Biochemist: The target is a DinB superfamily protein from the Bacteroidota/Chlorobiota group, with this sequence: MNTDTLVASLKDMLLKPNAHVTFADAVKKLPEELRGVVPPDMPYSIWQLVEHIRLTQYDILDFSRNPDYKEMEWPKDYWPKETAPENDAAWKHSVEQVNKDLHTFISLLEKSKDLFAPFPHGDGQHLFREAVLLLDHTSYHTGEIVAVRRMYSAKRCCCSITPAITLVRS

The starting minibinder is: MTAAERLRALSPEEQEAVKARLREQLREAKAMFPPGLSPEEFYREFREGRLLGEMSAGTRAYQRFKDELFALPPEEALELISQ

Structural biologist: Every structure and outcome here is computed, with each effect judged by how a prediction model scores the interface and nothing measured in a lab.

Biochemist: What does Phe33→Ile do in the binder?

Structural biologist: Predicted binding is improved, so it carries forward. Phe33, in a loop, lies against the target's Pro43, Tyr44 and Trp79, whereas Ile33 has no lasting contact. Elsewhere, binder Glu54 now meets target Tyr44, though near the like-charged Glu144, and binder Ala61 reaches target Trp74. Removing the ring may let the binder settle differently.

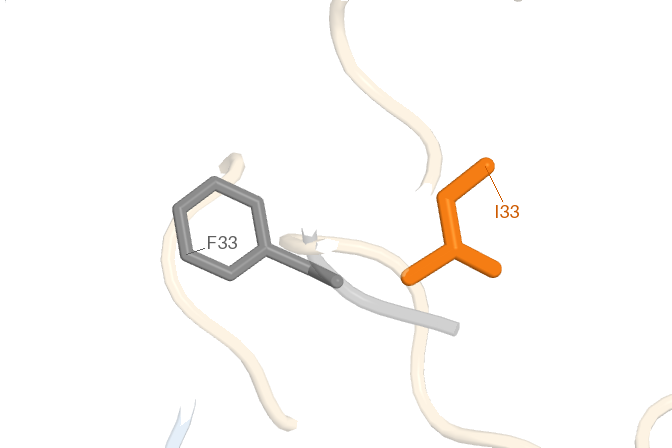
Phe33→Ile with the old binder overlaid on the new pose, old side chain gray and new orange; target residues, blue in close-ups, are too distant to appear. Here and below, any dashes link polar atoms that lie close in one sampled model; only those that persist from model to model count as bonds in the text.

Biochemist: And Phe65→Tyr, in helix 4?

Structural biologist: That is predicted to weaken binding. Either ring rests on the target's Trp74, but the binder loses contacts with target Pro43, Glu71 and Lys76 while gaining one with Glu73. The added hydroxyl finds no hydrogen bond on the target and may disturb the fit.

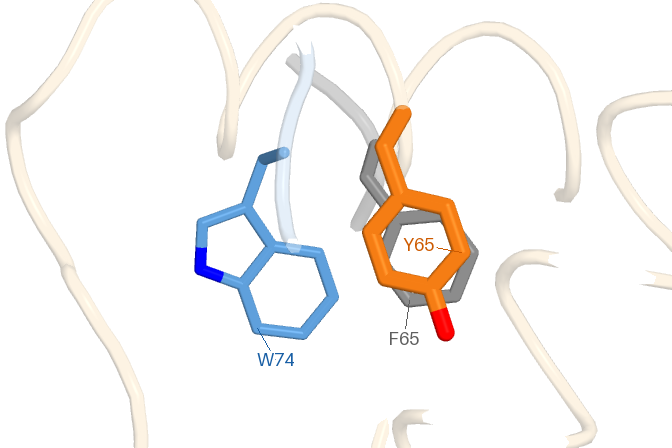
Phe65→Tyr beside the target's Trp74.

Biochemist: How about Thr2→Ser + Met32→Gln?

Structural biologist: The mutant is inferior by the score. Position 2 stays off the interface. Met32, in helix 2, touches the target's Tyr44, Trp74, Pro75 and Trp79, while Gln32 keeps only Tyr44, adding a hydrogen bond to it. Lost hydrophobic packing is the likely cause, though the substitutions aren't separated.

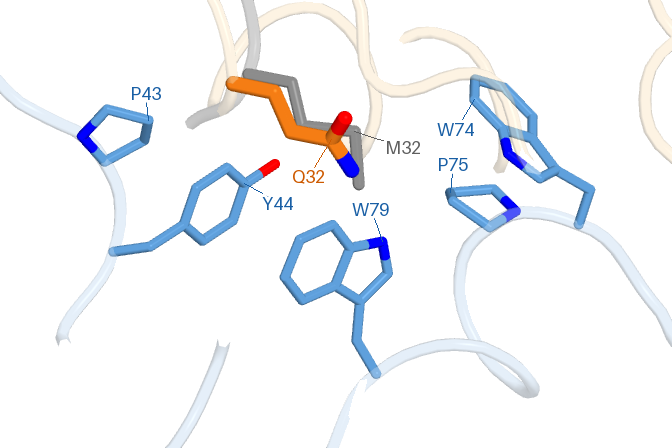
Met32→Gln with the target's Pro43, Tyr44, Trp74, Pro75 and Trp79.

Biochemist: What happens with Gly53→Ala + Ala61→Val?

Structural biologist: Predicted binding is greatly reduced, and the model cannot place the binder reliably. Beforehand, loop residue Gly53 only grazes the target's Tyr140, while Ala61 in helix 4 nestles against its Glu71, Trp74 and Tyr78. A branched valine may not fit there, although losing glycine's flexibility could also matter.

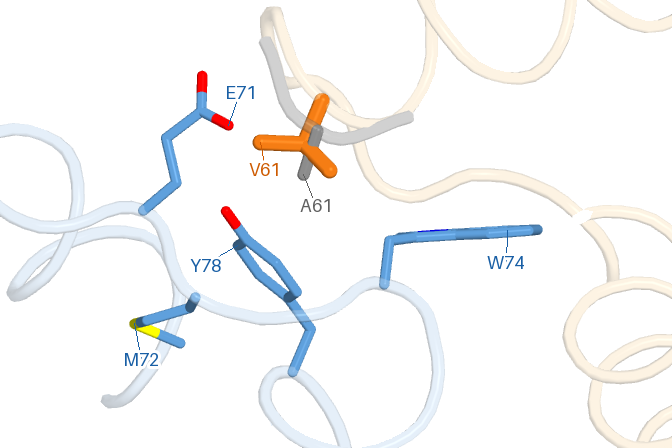
Ala61→Val among the target's Glu71, Met72, Trp74 and Tyr78.

Biochemist: And Ala57→Ile + Ala61→Leu?

Structural biologist: This pair is far inferior by the score, with no trustworthy pose to read contacts from. Ala57, in the loop, just brushes the target's His137. Both side chains grow, so crowding is plausible, and position 61 is again a suspect.

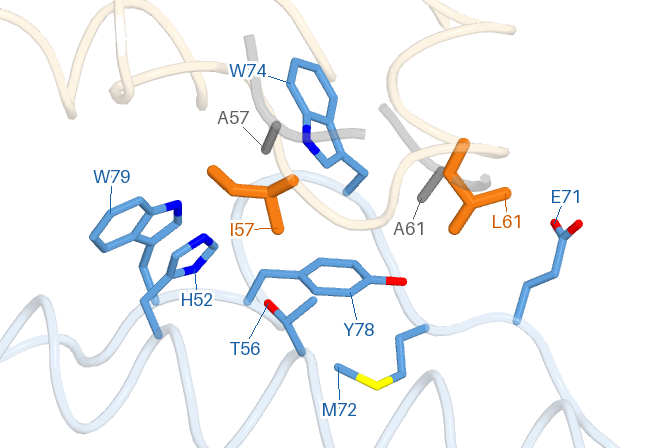
Ala57→Ile + Ala61→Leu with the target's His52, Thr56, Glu71, Trp74 and Tyr78.

Biochemist: What about Glu28→Trp + Met32→Trp, both in helix 2?

Structural biologist: Predicted binding is reduced. Trp28 keeps glutamate's contacts with the target's Pro75 and Lys76. Trp32 covers Trp74, Pro75 and Trp79 as methionine does, but trades Tyr44 for Pro43. Binder Glu54 leaves both of those target residues, so the two large rings may be prising the loop away.

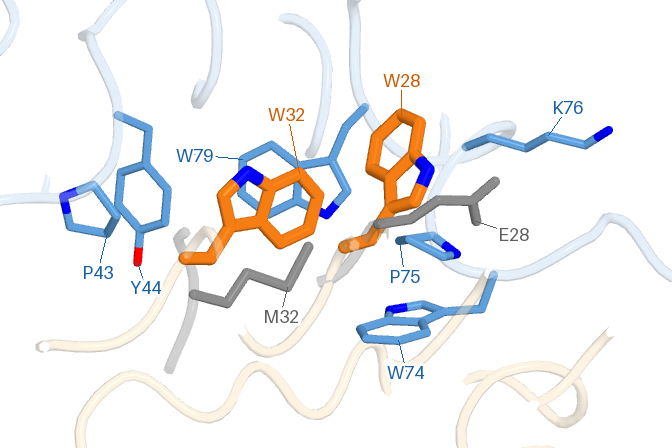
Glu28→Trp + Met32→Trp with the target's Pro43, Tyr44, Trp74, Pro75, Lys76 and Trp79.

Biochemist: How does Tyr62→Met fare?

Structural biologist: It is predicted to weaken binding. Both residues reach the target's Trp74 from helix 4, but a flat ring may suit the indole better than a flexible chain. Binder Glu54 also loses target Pro43, and binder Glu28 comes near the negatively charged Glu73 of the target.

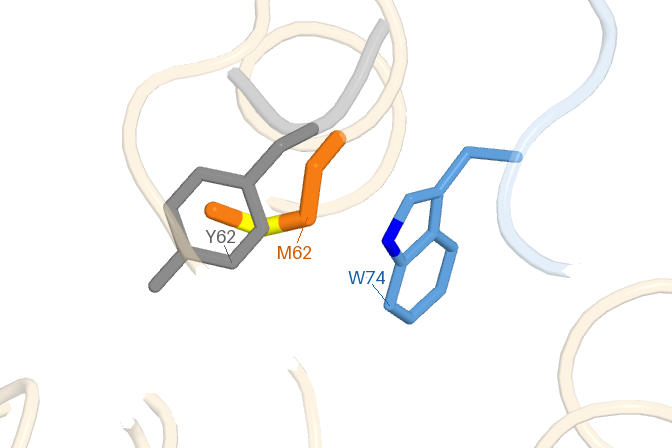
Tyr62→Met next to the target's Trp74.

Biochemist: And Arg21→Lys?

Structural biologist: Predicted binding is essentially unchanged, and the substitution isn't kept. Neither side chain holds a steady contact with the target from this part of helix 2, and the positive charge is preserved.

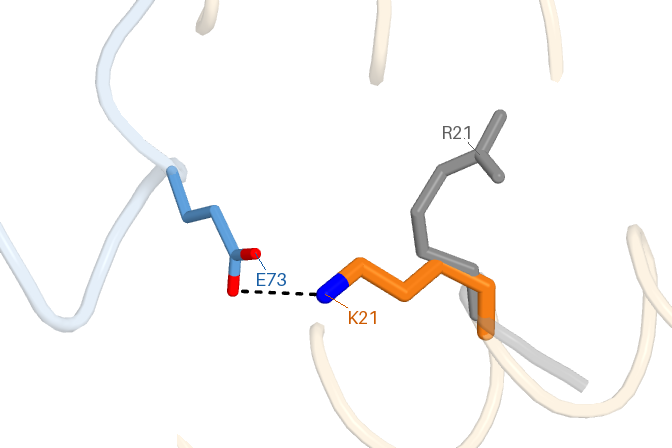
Arg21→Lys near the target's Glu73.

Biochemist: What comes of Glu28→His + Ala61→Leu?

Structural biologist: Predicted binding is sharply reduced. Without a dependable pose, I can't say what replaces Glu28's packing on the target's Pro75 and Lys76. Three mutants enlarging Ala61 now share this outcome, which points to a tight space there, although each carries a second substitution.

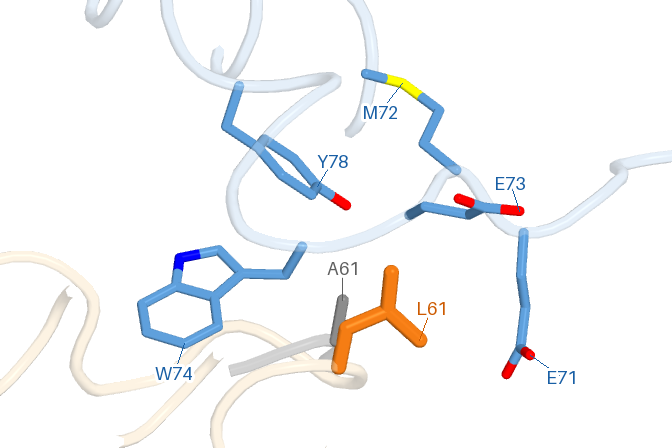
Ala61→Leu with the target's Glu71, Met72, Glu73, Trp74 and Tyr78.

Biochemist: What does Ala29→Lys do?

Structural biologist: It is inferior by the score. Like alanine, lysine touches the target's Trp74 from helix 2, but it gains no salt bridge, and binder Glu54 slips off target Pro43 and Tyr44. A long, charged side chain probably fits this spot less well than a methyl group.

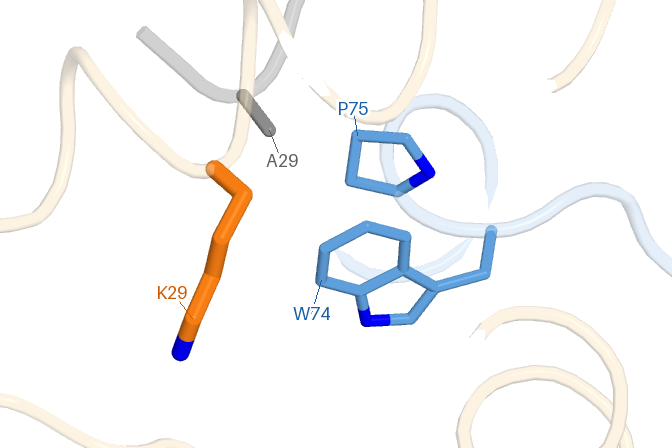
Ala29→Lys by the target's Trp74 and Pro75.

Biochemist: And Glu54→Ser + Ala61→Gly?

Structural biologist: Together they are predicted to strengthen binding, and both join Ile33 in the best design so far. Ser54 replaces packing on the target's Pro43 and Tyr44 with a backbone hydrogen bond to Tyr44, and removes a negative charge near its Glu144. Gly61 gives up alanine's packing but hydrogen-bonds through its backbone to target Tyr78. Less repulsion and a closer approach could both contribute.

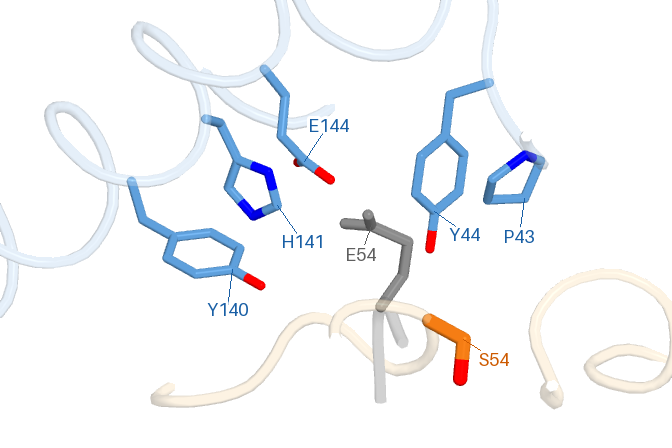
Glu54→Ser with the target's Pro43, Tyr44, Tyr140, His141 and Glu144.

Biochemist: How about Arg60→Val + Tyr62→Met?

Structural biologist: Predicted binding stays about level, so neither is adopted. Val60, in helix 4, loses arginine's salt bridges to the target's Glu71 and Asp123 but lies against Phe63, Tyr69 and Glu71. Met62 still touches target Trp74, and the backbone of binder Gly58 gains a hydrogen bond to target Arg129. Met62 alone scores lower in an earlier design, so valine or the new background may compensate.

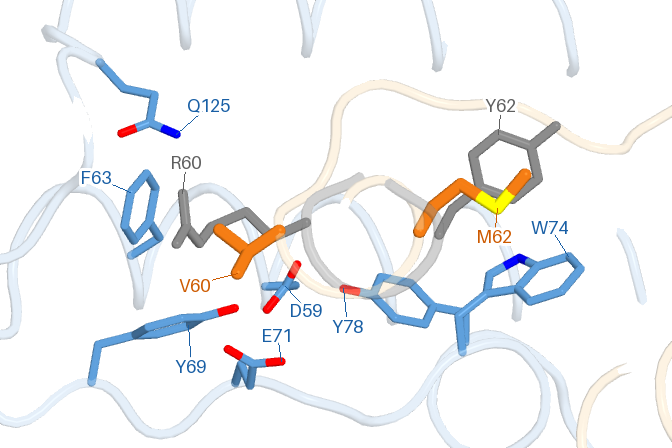
Arg60→Val + Tyr62→Met with the target's Phe63, Tyr69, Glu71 and Trp74.

Biochemist: What about Glu28→Ile?

Structural biologist: This mutant is superior by the score and becomes the best design so far. Glu28 now sits on the target's Pro75 close to its Glu73. Isoleucine keeps the proline contact without the like charge, and its nonpolar surface should suit that ring. The backbone bond from binder Gly58 to target Arg129 appears here too.

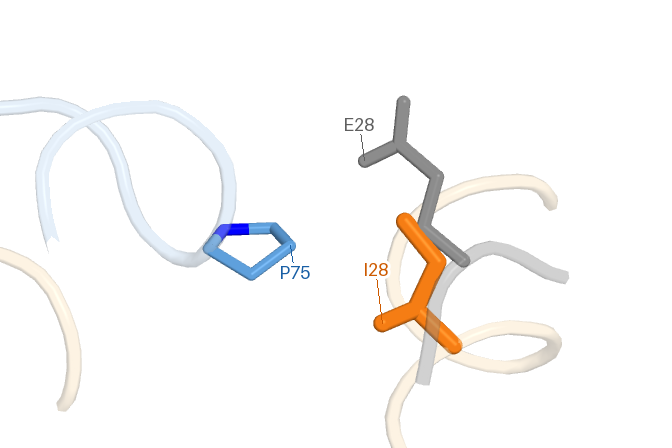
Glu28→Ile by the target's Pro75, with the old binder overlaid on the new pose.

Biochemist: And Ser54→Glu?

Structural biologist: Predicted binding is reduced. Here serine only skims the target's Tyr44, Tyr140 and His141, and glutamate makes no persistent contact, so contacts explain little. Restoring a negative charge near target Glu144 may be the cost. The result suggests that serine contributes in its own right alongside Gly61.

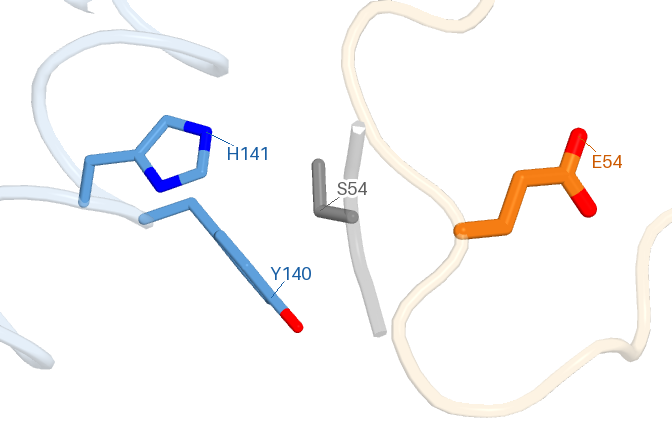
Ser54→Glu near the target's Tyr140 and His141.

Biochemist: What happens with Gly58→Asp + Arg60→Gln?

Structural biologist: The score is much the same, so the pair is left behind. Asp58 keeps the loop's backbone bond to the target's Arg129 and adds a salt bridge to it. Gln60 retains the packing on target Phe63, Tyr69 and Glu71 but loses the bridges to Glu71 and Asp123. Binder Ser56 also switches from target His52 to Trp74. The gains and losses may cancel.

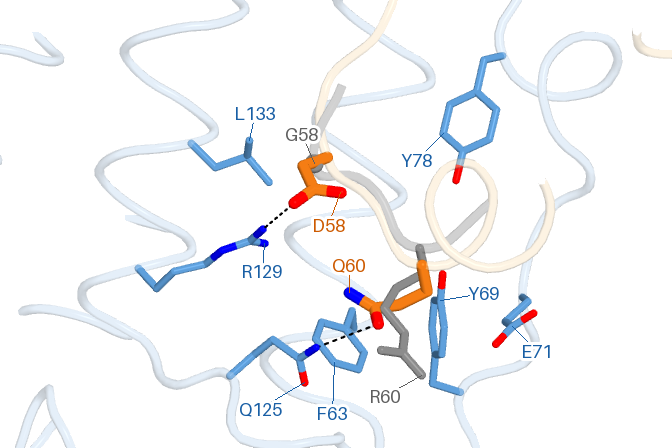
Gly58→Asp + Arg60→Gln with the target's Phe63, Tyr69, Glu71, Arg129 and Leu133.

Biochemist: And Gly61→Asp?

Structural biologist: It is predicted to weaken binding greatly. Glycine's backbone bond to the target's Tyr78 gives way to hydrogen bonds with Glu71 and the Trp74 backbone, and the pose shifts. Despite some new contacts, the binder loses those from Ala29 to target Trp74, Ser56 to His52 and Gly58 to Arg129. This lone substitution supports the idea of a cramped site, with the acid near target Glu71 perhaps adding repulsion.

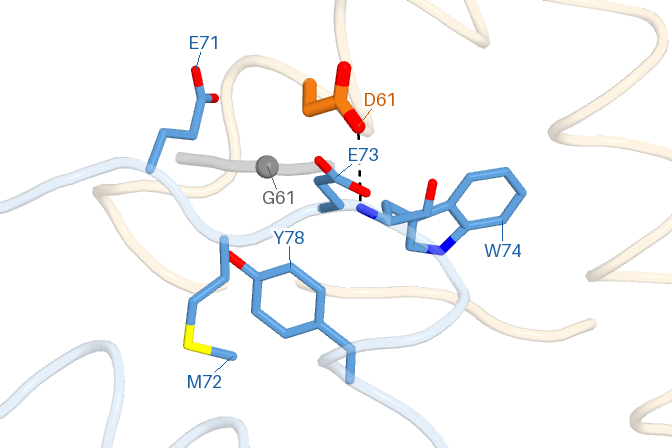
Gly61→Asp among the target's Glu71, Met72, Glu73, Trp74 and Tyr78.

Biochemist: What does Gln25→Asn do in helix 2?

Structural biologist: Predicted binding is improved, and the substitution is kept. Glutamine hydrogen-bonds to the backbone of the target's Trp74. Asparagine instead bonds to Glu73 and the Lys76 backbone while lying against Glu73, Trp74 and Pro75, so the shorter amide seems to match this stretch better. Binder Ile28 also gains target Lys76, Phe46 gains Trp74, and Ser56 bonds to His137.

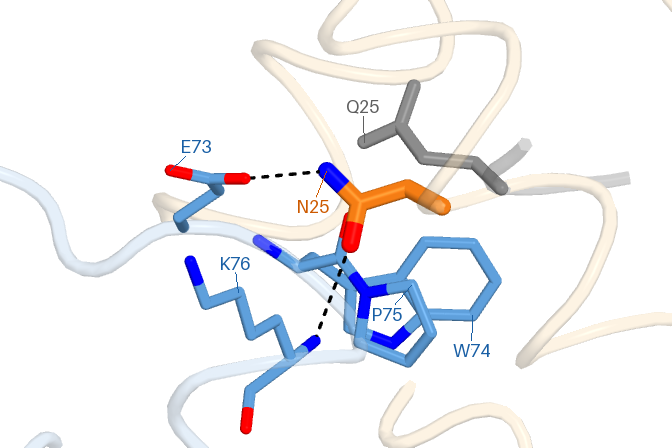
Gln25→Asn with the target's Glu73, Trp74, Pro75 and Lys76.

Biochemist: And Tyr62→Arg?

Structural biologist: That mutant is inferior by the score. Arginine still touches the target's Trp74, but the pose moves. Binder Asn25 and Ala29 lose their packing on that tryptophan, while Ile28 and Ala31 pick up target Trp79 and Tyr44, respectively. Tyrosine's ring may help hold the binder in register.

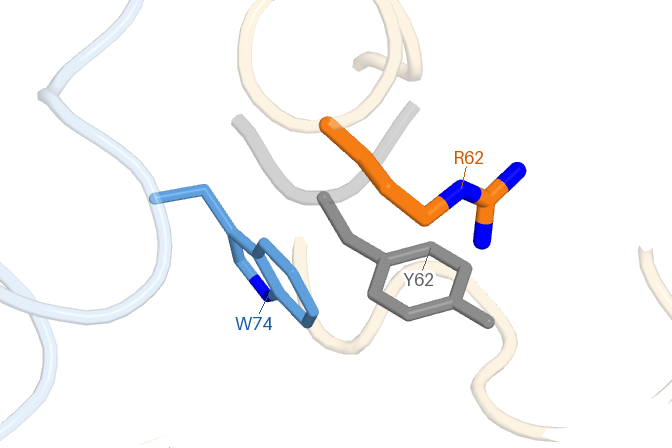
Tyr62→Arg beside the target's Trp74.

Biochemist: Which design comes out best overall?

Structural biologist: The one with Gln25→Asn + Glu28→Ile + Phe33→Ile + Glu54→Ser + Ala61→Gly. It is far superior to the start by the score, and its interface is predicted with confidence. Its sequence is: MTAAERLRALSPEEQEAVKARLRENLRIAKAMIPPGLSPEEFYREFREGRLLGSMSAGTRGYQRFKDELFALPPEEALELISQ

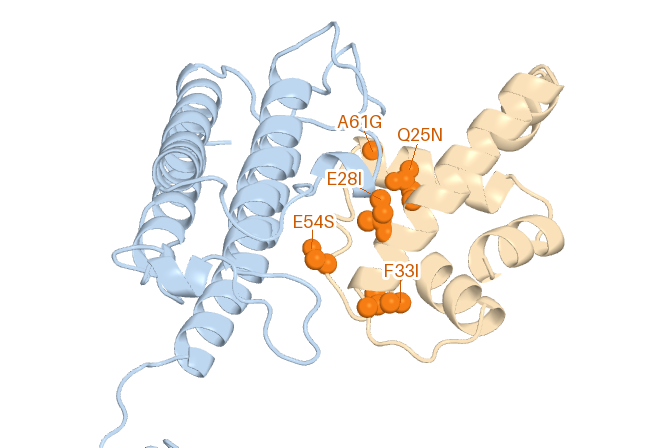
The final complex, with the target pale blue, the binder pale orange and side chains that differ from the start as orange spheres.

Biochemist: So what does this target want from a binder?

Structural biologist: The predictions favor surrounding the target's Trp74 with mostly nonpolar side chains: the binder's small Ala29, flexible Met55, and aromatic Phe46, Tyr62 and Phe65. Along the target's Glu73 to Trp79 stretch, they favor a short amide at binder position 25 and moderately sized hydrophobic residues at 28 and 32. Isoleucine is preferred to phenylalanine at 33.

Small polar residues suit the binder's loop. In the final model, Ser54 and Ser56 hydrogen-bond to the target's His52, His137 and His141 between them, Thr59 bonds to Tyr78, and the Gly58 backbone to Arg129. Position 61 appears to need minimal bulk, with glycine's backbone reaching target Tyr78. Binder Arg60 and Arg64 pair with target Glu71, though 60 looks tolerant in paired substitutions that preserve its packing on Phe63 and Tyr69.

The predictions disfavor anything larger than alanine at 61, glutamate at 28 or 54, lysine at 29, tyrosine at 65, and replacing the ring at 62 on its own. Glutamine and tryptophan at 32 also look unfavorable, though each appears only alongside another substitution.